Minibinder variants against a protein-glutamate O-methyltransferase

The target is a protein-glutamate O-methyltransferase from Bacillota, or possibly one domain of it.

Target sequence: MFKPKVPHPTDQEIQEICQIINETLGFNYTSRKKYLIQNRLNRHLLRLGLDNYHTYLALLRKEPQERNTLCELLTTNVTYFFREPLQFEYLAQTLLPSLSKEKKGTRKIRCWSAGSSSGEEAYSIAITCRETLGSGWDLKVLATDISSTHLTLGSEGVYPREKLESVPEKLRRKYFRPHEAMKEHYYIIPELRKDIIFRLANLLEEDSLPRRVRVDLIFCRNVFIYLSKEARTQILNHFYSRLNTGGYLFLGHSESIVSAAEPRWILLGKSVYKKR

Starting binder sequence: MTLVERVRELLEEQLKAVRRYADDGESLEPLKRQYRYTKREAEKLEGEDRDKHLKFLNFLYENGKHRRSFYEN

Folding the sequences together gives this model.
């Protein structure tokens, strides 16, 4: 009896993996990330029962869902409710009041959580909007991701108790309930879940959303760090076309738009941009 | 082709059926038909594979029905 050997990729195999990721998702991975790629993939290959990268590359070419799995493995999935809490405070105290004056005639607010992961961001947006605007507003949040696993988790809206630690106690009591069957788990109340639409979509594929979809707020946080300059430009063009006049774009705290190259976006602070 | 591979292909067809219903305005019955067929095949899987694929199938079906109203308003 013997253990499977740890897979070891050739430089060419690393280049092919980078090419597939970059072509699929607009990432900017190079062979300089060989150890990151190897560390993240070796465990996965062993779980698949594979002992070489050649066989894995064949799987990637055959199975579109495996390409999405690869992208999940090579991206950090660190999210929590109300991540970057100062952005949600700014939304509640400044941006939503301004939007509500402009949209008083329709009382509709449309939001997009682009790269929603397991749904924490999308629910945080919905909670913030409901707490700020009150009754009589028609709220819808579009939550998109490439991961079927994350979308399924987000749509179910069931979270372990540890995930609720970042949720203020008043909001936990209002929007979450103990799960009847799963110990130490909580579910989001149905009234909030109805405000959110989960959809499998790739940000580079504008056709993945109907052309009529327009929104007031876009959150695309901690996604740009993986993207090439060309992919960032393409996605910013897409966001610009989807935002209503006076709409806002939220990026992660370590992400930015270079204003000289993108005059259509006005930085307001806290990595929040207004559509010019 | 394995049962898992066949179920994954049927889930791709389910995704297409959802898009035709929710985005293109097709009637509900083709979406329901694809759902029933995919569910029958996915139920033949065992263990975690079965649970995972059924959860995703149910996500596609239920969110597809809900998603259409978002785009119409």
């Amino acid at each position: 009896m013997f253990k499977p050997k740890v897979p070891h990729p050739t430089d060419q195999e690393i280049q092919e993996i980078c090419q597939i990721i970059n072509e699929t998702l607009g990432f900017n991975y190079t062979s300089r990330k060989k150890y990151l790629i190897q560390n993240r993939l070796n465990r996965h290959l062993l779980r698949l029962g594979l002992d070489n990268y050649h066989t894995y590359l064949a799987l990637l070419r055959k199975e579109p869902q495996e390409r999405n799995t690869l992208c999940e493995l090579l991206t950090t999935n660190v999210t929590y409710f109300f991540r970057e809490p100062l952005q949600f405070e700014y939304l509640a105290q400044t941006l939503l009041p301004s939007l509500s004056k402009e949209k008083k005639g329709t009382r509709k607010i449309r939001c997009w959580s682009a790269g929603s992961s397991s749904g924490e961001e999308a629910y945080s947006i919905a909670i913030t909007c409901r707490e700020t605007l009150g009754s009589g507003w028609d709220l819808k949040v579009l939550a998109t991701d490439i991961s079927s696993t994350h979308l399924t988790l987000g749509s179910e809206g069931v979270y372990p108790r540890e995930k609720l630690e970042s949720v203020p106690e008043k909001l936990r009591r209002k929007y979450f309930r103990p799960h009847e069957a799963m110990k130490e788990h909580y579910y989001i109340i149905p009234e909030l879940r109805k405000d959110i639409i989960f959809r499998l979509a790739n940000l580079l594929e504008e056709d993945s959303l109907p052309r009529r979809v327009r929104v007031d707020l876009i959150f695309c946080r901690n996604v740009f760090i993986y993207l090439s300059k060309e992919a960032r430009t393409q996605i910013l063009n897409h966001f610009y076309s989807r935002l209503n006049t006076g709409g806002y774009l939220f990026l992660g705290h370590s992400e930015s738009i270079v204003s000289a190259a993108e005059p259509r976006w006005i930085l307001l602070g806290k990595s929040v941009y207004k559509k010019r | 082709m394995t049962l898992v591979e066949r179920v994954r292909e049927l889930l791709e067809e389910q995704l297409k059926a959802v898009r035709r219903y929710a985005d293109d305005g097709e009637s509900l019955e083709p979406l329901k038909r694809q759902y029933r067929y995919t569910k029958r095949e996915a139920e033949k899987l065992e263990g975690e594979d079965r649970d995972k694929h059924l959860k995703f199938l149910n996500f596609l079906y239920e969110n597809g029905k809900h998603r259409r109203s978002f785009y119409e308003n």

Everything here is computational: structures and outcomes alike come from prediction, not from an assay.

1. The way I see it, F59I is a large loss for predicted binding. In the starting design, our first parent sequence, Phe59 on binder helix 3 rests against the target's Leu151, Thr152, Ser155 and Phe198. With isoleucine, the binder cannot be placed reliably on the target. A shorter side chain that branches near the backbone probably fits this patch poorly, and Phe59 stays.

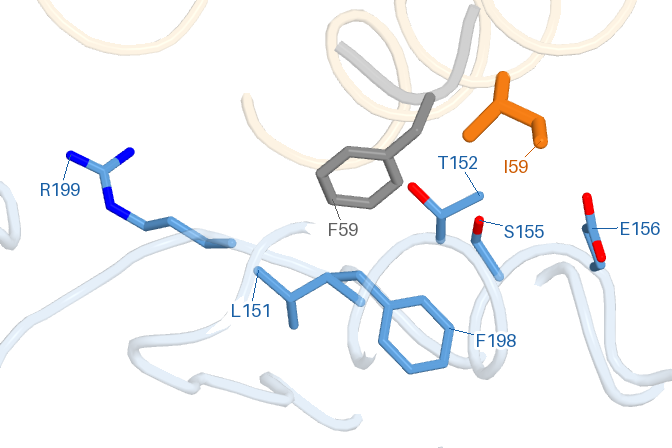
F59I near target Leu151, Thr152, Ser155 and Phe198, with the old side chain gray, the new one orange and target residues blue. In every panel, a dashed line is a polar contact in that particular model; the description keeps to bonds found in a majority of the models.

2. Per the model, H66M probably enhances recognition of the target a great deal. On helix 3, His66 touches target Lys194 and Ile197 and hydrogen bonds to the Lys194 backbone. Methionine keeps both neighbors without that bond, while binder Asn63 gains a hydrogen bond to target Arg193 and binder Phe70 reaches target Val213. A flexible, nonpolar side chain may let the helix settle better. H66M enters the parent sequence.

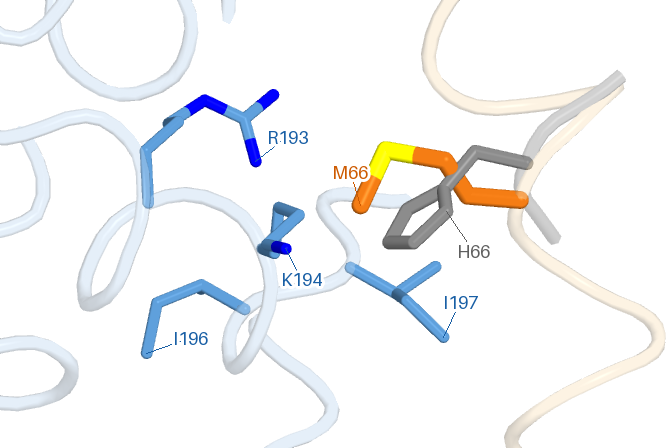
H66M beside target Arg193, Lys194, Ile196 and Ile197.

3. When F59E is modeled, the complex with the target is severely destabilized. The ring that lay against target Leu151 and Phe198 is gone, and no dependable arrangement of the two proteins emerges. Burying a carboxylate among nonpolar groups is costly, which is the likely problem. The parent sequence is unchanged.

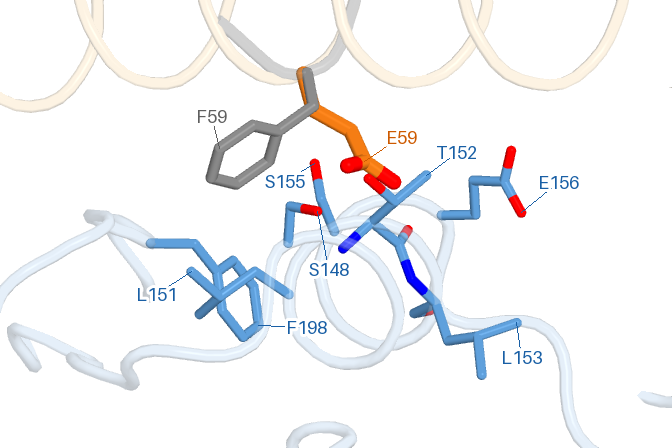
F59E, laid onto the earlier design's pose, with target Leu151, Thr152, Ser155 and Phe198.

4. Think of Y71F as a major downgrade to predicted binding. Tyr71, late in helix 3, hydrogen bonds to target Arg199 and leans on the target's loop residues Pro210, Arg212 and Val213. Phenylalanine lacks only the hydroxyl, yet the binder's position becomes uncertain. This suggests that the hydroxyl helps anchor this parent sequence, and we keep Tyr71.

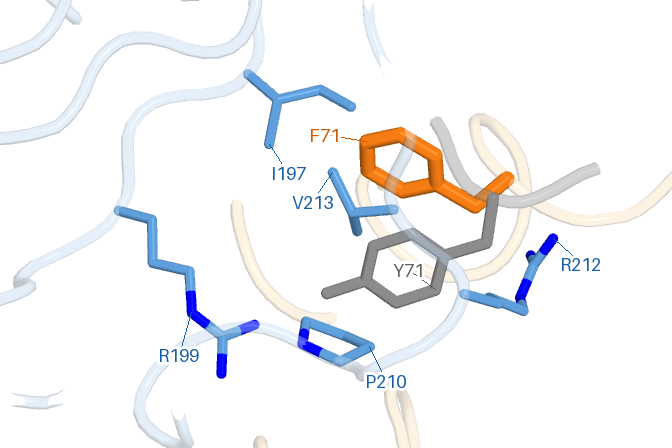
Y71F with target Arg199, Pro210, Arg212 and Val213.

5. The way I see it, E12K is a non-event for predicted binding. Glu12 on helix 1 hydrogen bonds to target Gln65, whereas lysine finds no lasting partner. Since even a charge reversal makes little difference, that bond seems to contribute little. Glu12 is retained.

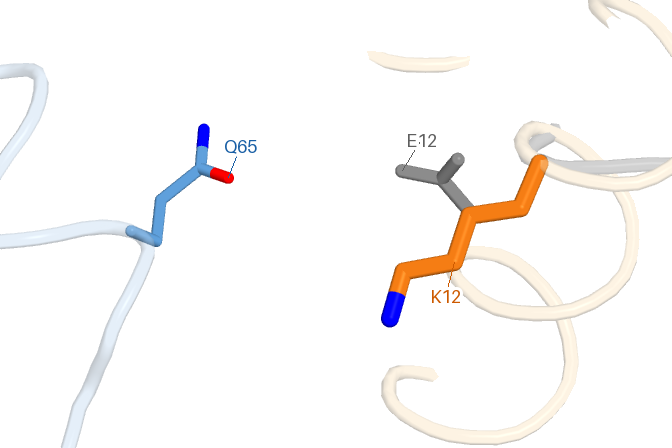
E12K and target Gln65.

6. Per the model, R67E probably enhances recognition of the target. Arg67 on helix 3 lies against target Ile197 and Arg199, putting two positive charges close together. Glutamate forms a salt bridge with Arg199 instead, and relief of the repulsion plausibly explains the gain. Among other shifts, binder Lys55 gains a salt bridge to target Glu156, while binder Asp23 loses its own to Arg199. R67E is carried forward.

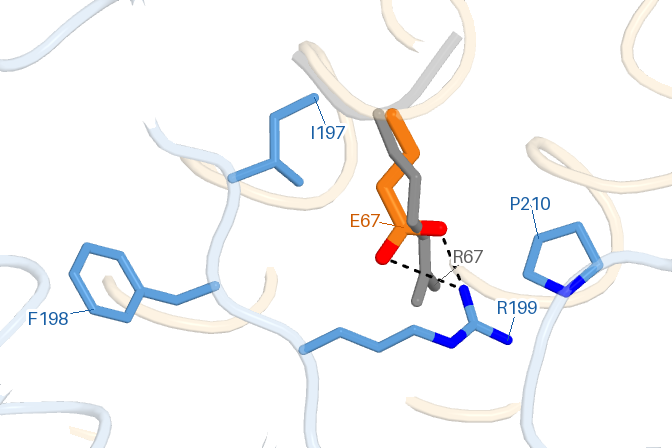
R67E near target Ile197, Phe198, Arg199 and Pro210.

7. When D24T is modeled, the complex is destabilized. Asp24 on helix 1 only grazes target Arg211, and threonine only grazes target Arg212. Elsewhere, contacts move both ways: the backbone of binder Ala22 gains a hydrogen bond to Arg212, for example, while binder Phe70 leaves target Val213. The contacts do not clearly explain the loss. Asp24 stays.

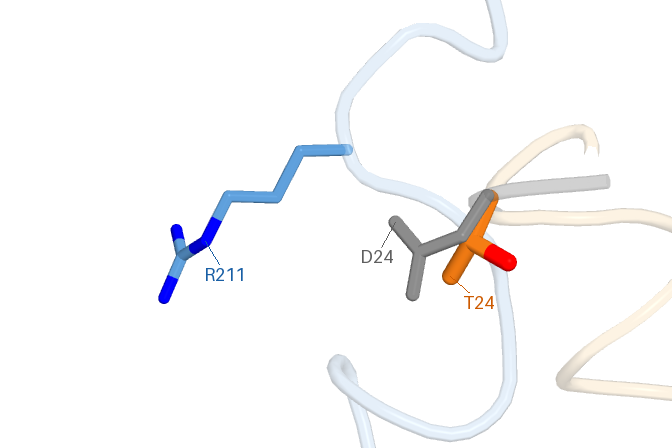
D24T and target Arg211.

8. Think of F59W as a downgrade to expected binding. Tryptophan keeps the packing against target Leu151, Thr152 and Phe198 and hydrogen bonds to target Ser155. However, binder Asn63, one helical turn away, loses its hydrogen bonds to target Ser155 and Arg193. The larger ring may make its new bond at its neighbor's expense, and the variant is set aside.

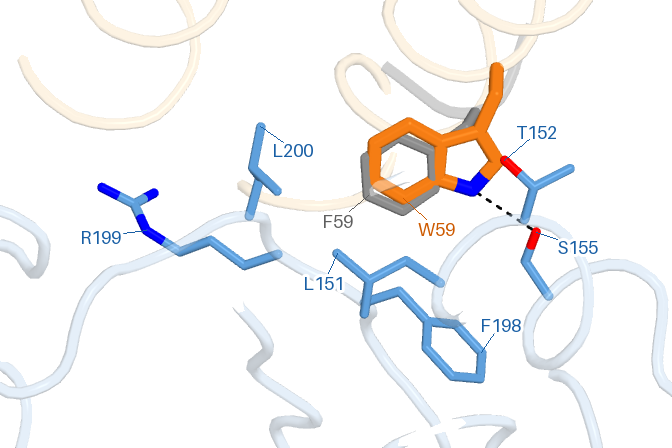
F59W among target Leu151, Thr152, Ser155 and Phe198.

9. The way I see it, F59Y is a loss for predicted binding. Tyrosine keeps most of phenylalanine's contacts, though not target Arg199, and adds a hydrogen bond to the backbone of target Phe198. Meanwhile binder Lys55 loses its packing against target Thr152, and binder Asn73 its hydrogen bond to target Lys108. Making room for the hydroxyl may shift the helix. Phe59 remains in the parent sequence.

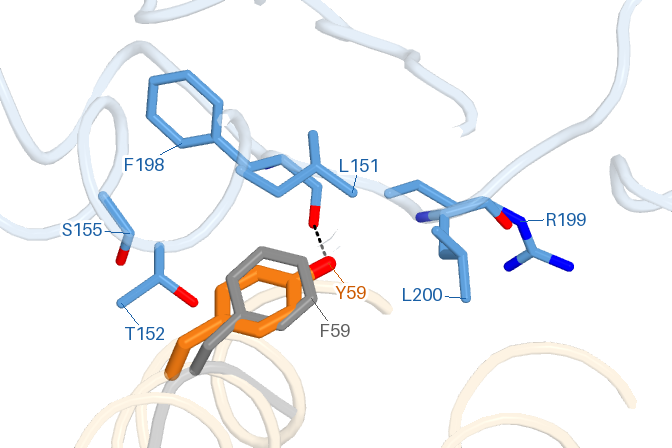
F59Y with target Leu151, Thr152, Ser155, Phe198 and Arg199.

10. Per the model, D24Q probably leaves recognition of the target intact. Aspartate's marginal contact with target Arg211 gives way to a glutamine with no persistent partner. Binder Asp23 regains its salt bridge to target Arg199, without a net benefit. Position 24 apparently does not need a negative charge, so threonine's penalty may instead reflect its poorer fit in a helix. The mutation is not adopted.

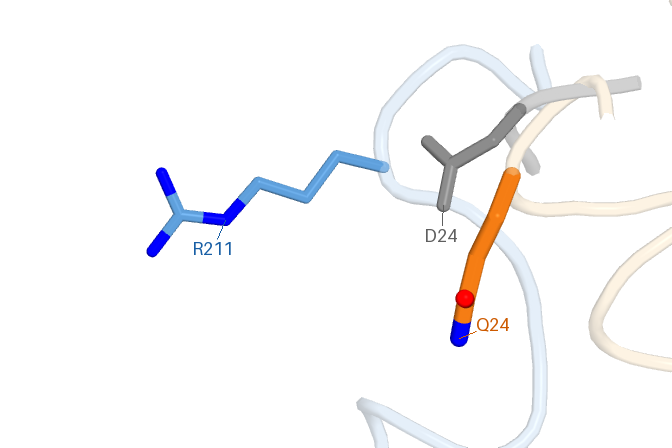
D24Q and target Arg211.

11. When N63V is modeled, the complex is strongly destabilized. Asn63 on helix 3 sits against target Phe198 and hydrogen bonds to its backbone, as well as to target Ser155 and Arg193. Valine's side chain can make none of these bonds, and the variant has no trustworthy docked structure. The amide, both a donor and an acceptor, seems well matched to this polar spot, so Asn63 stays.

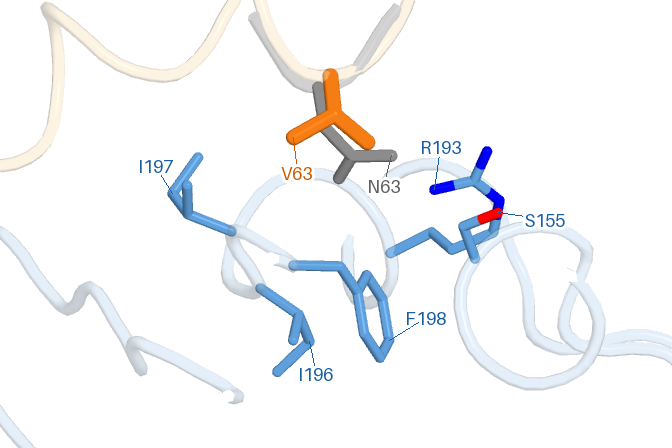
N63V near target Ser155, Arg193 and Phe198.

12. Think of K55R as an upgrade to predicted binding. Lys55 on helix 3 touches target Thr152 and forms a salt bridge with target Glu156. Arginine keeps only the salt bridge, perhaps with better geometry through its broad guanidinium group. Helix 1 may also contribute, since binder Glu12 and the Ala22 backbone gain hydrogen bonds to target Gln65 and Arg212, respectively. K55R joins the parent sequence.

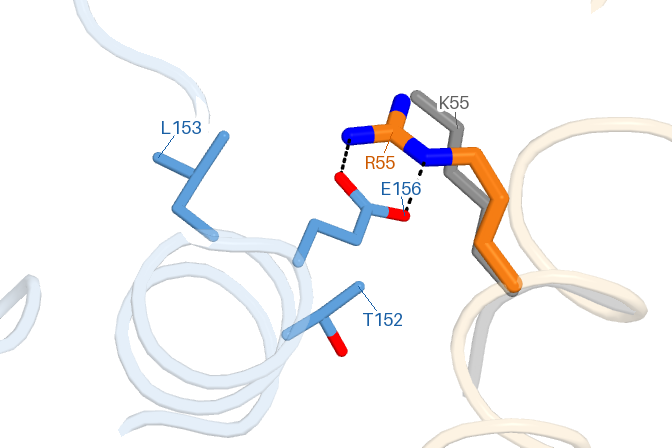
K55R beside target Thr152, Leu153 and Glu156.

13. The way I see it, N63L together with F70W is a large loss for predicted binding. Leucine removes the hydrogen bonding amide of Asn63. Tryptophan enlarges Phe70, which on helix 3 nestles among target Arg110, Lys140, Val141, Leu142, Ile197 and Val215. No reliable complex results. Lost polar bonds, crowding or both could be responsible, and this variant cannot separate them. Neither mutation is kept.

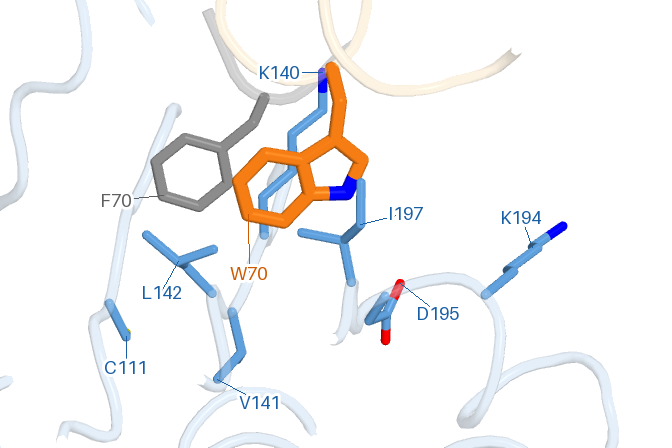
F70W with target Lys140, Val141, Leu142 and Ile197.

14. Per the model, R55Y probably impairs recognition of the target. Tyrosine lies against target Thr152 and Glu156 but cannot reproduce arginine's salt bridge, and binder Glu12 loses its hydrogen bond to target Gln65. Charge pairing appears to be worth more here than added packing. Arg55 stays.

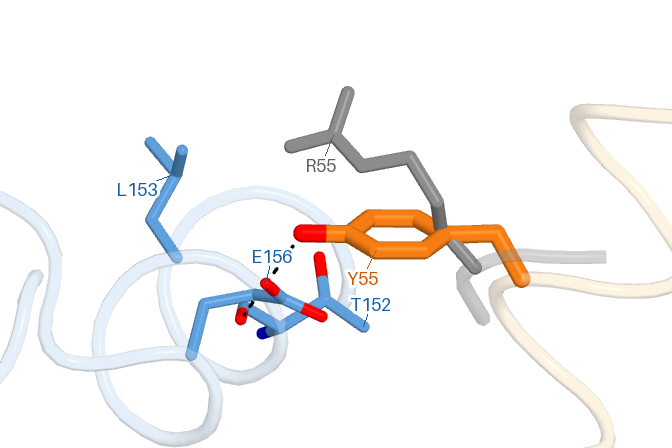
R55Y beside target Thr152, Leu153 and Glu156.

15. When F59M and E67W are modeled together, the complex is stabilized. Met59 covers target Leu151, Thr152, Ser155 and Phe198, much the same patch as phenylalanine. Trp67 gives up glutamate's salt bridge but spreads across target Leu142, Ile197, Arg199, Pro210 and Val213, while binder Asp23 takes over the pairing with Arg199. Broader packing with that charge still compensated may explain the gain, although neither mutation can be credited alone. Both are carried forward.

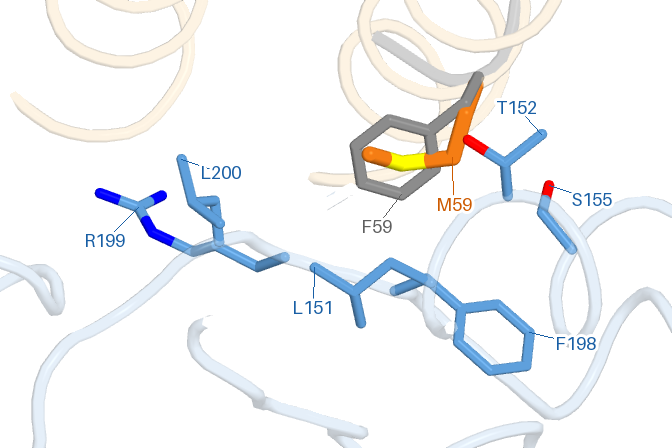
F59M among target Leu151, Thr152, Ser155 and Phe198.

The best design overall carries K55R, F59M, H66M and R67W relative to the start, and its predicted binding is far better.

Final binder sequence: MTLVERVRELLEEQLKAVRRYADDGESLEPLKRQYRYTKREAEKLEGEDRDKHLRFLNMLYENGKMWRSFYEN

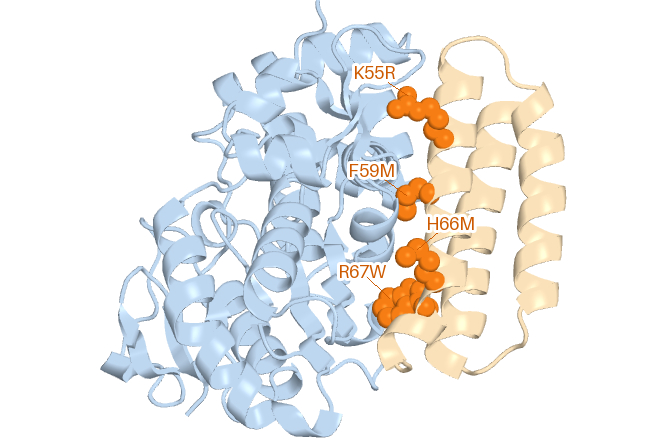
The whole final complex, with the target pale blue, the binder pale orange and the side chains that differ from the start as orange spheres.

Against this target, the predictions favor an interface carried by binder helix 3. Position 55 prefers a positive charge facing target Glu156, with arginine the best of those tried. Position 59 suits phenylalanine or, at least alongside Trp67, methionine. Isoleucine and glutamate fare very badly there, and the larger tryptophan and tyrosine lose despite their new hydrogen bonds. Position 63 favors asparagine's hydrogen bonding amide, whereas position 66 does much better with nonpolar methionine than with histidine.

At position 67, the predictions argue against a positive charge beside target Arg199. Glutamate improves on arginine, and the best design uses tryptophan together with Met59, leaving the salt bridge to binder Asp23. Binder Phe70 and Tyr71 supply aromatic packing at the end of the helix, although Phe70 is never varied alone. The Tyr71 hydroxyl looks worth keeping, even though its bond to Arg199 is absent from the final complex.

On helix 1, the predictions tolerate lysine at position 12 and glutamine, but not threonine, at position 24. Across the interface, they favor well-fitting nonpolar side chains around an intact Asn63 network, with opposite charges facing target Glu156 and Arg199.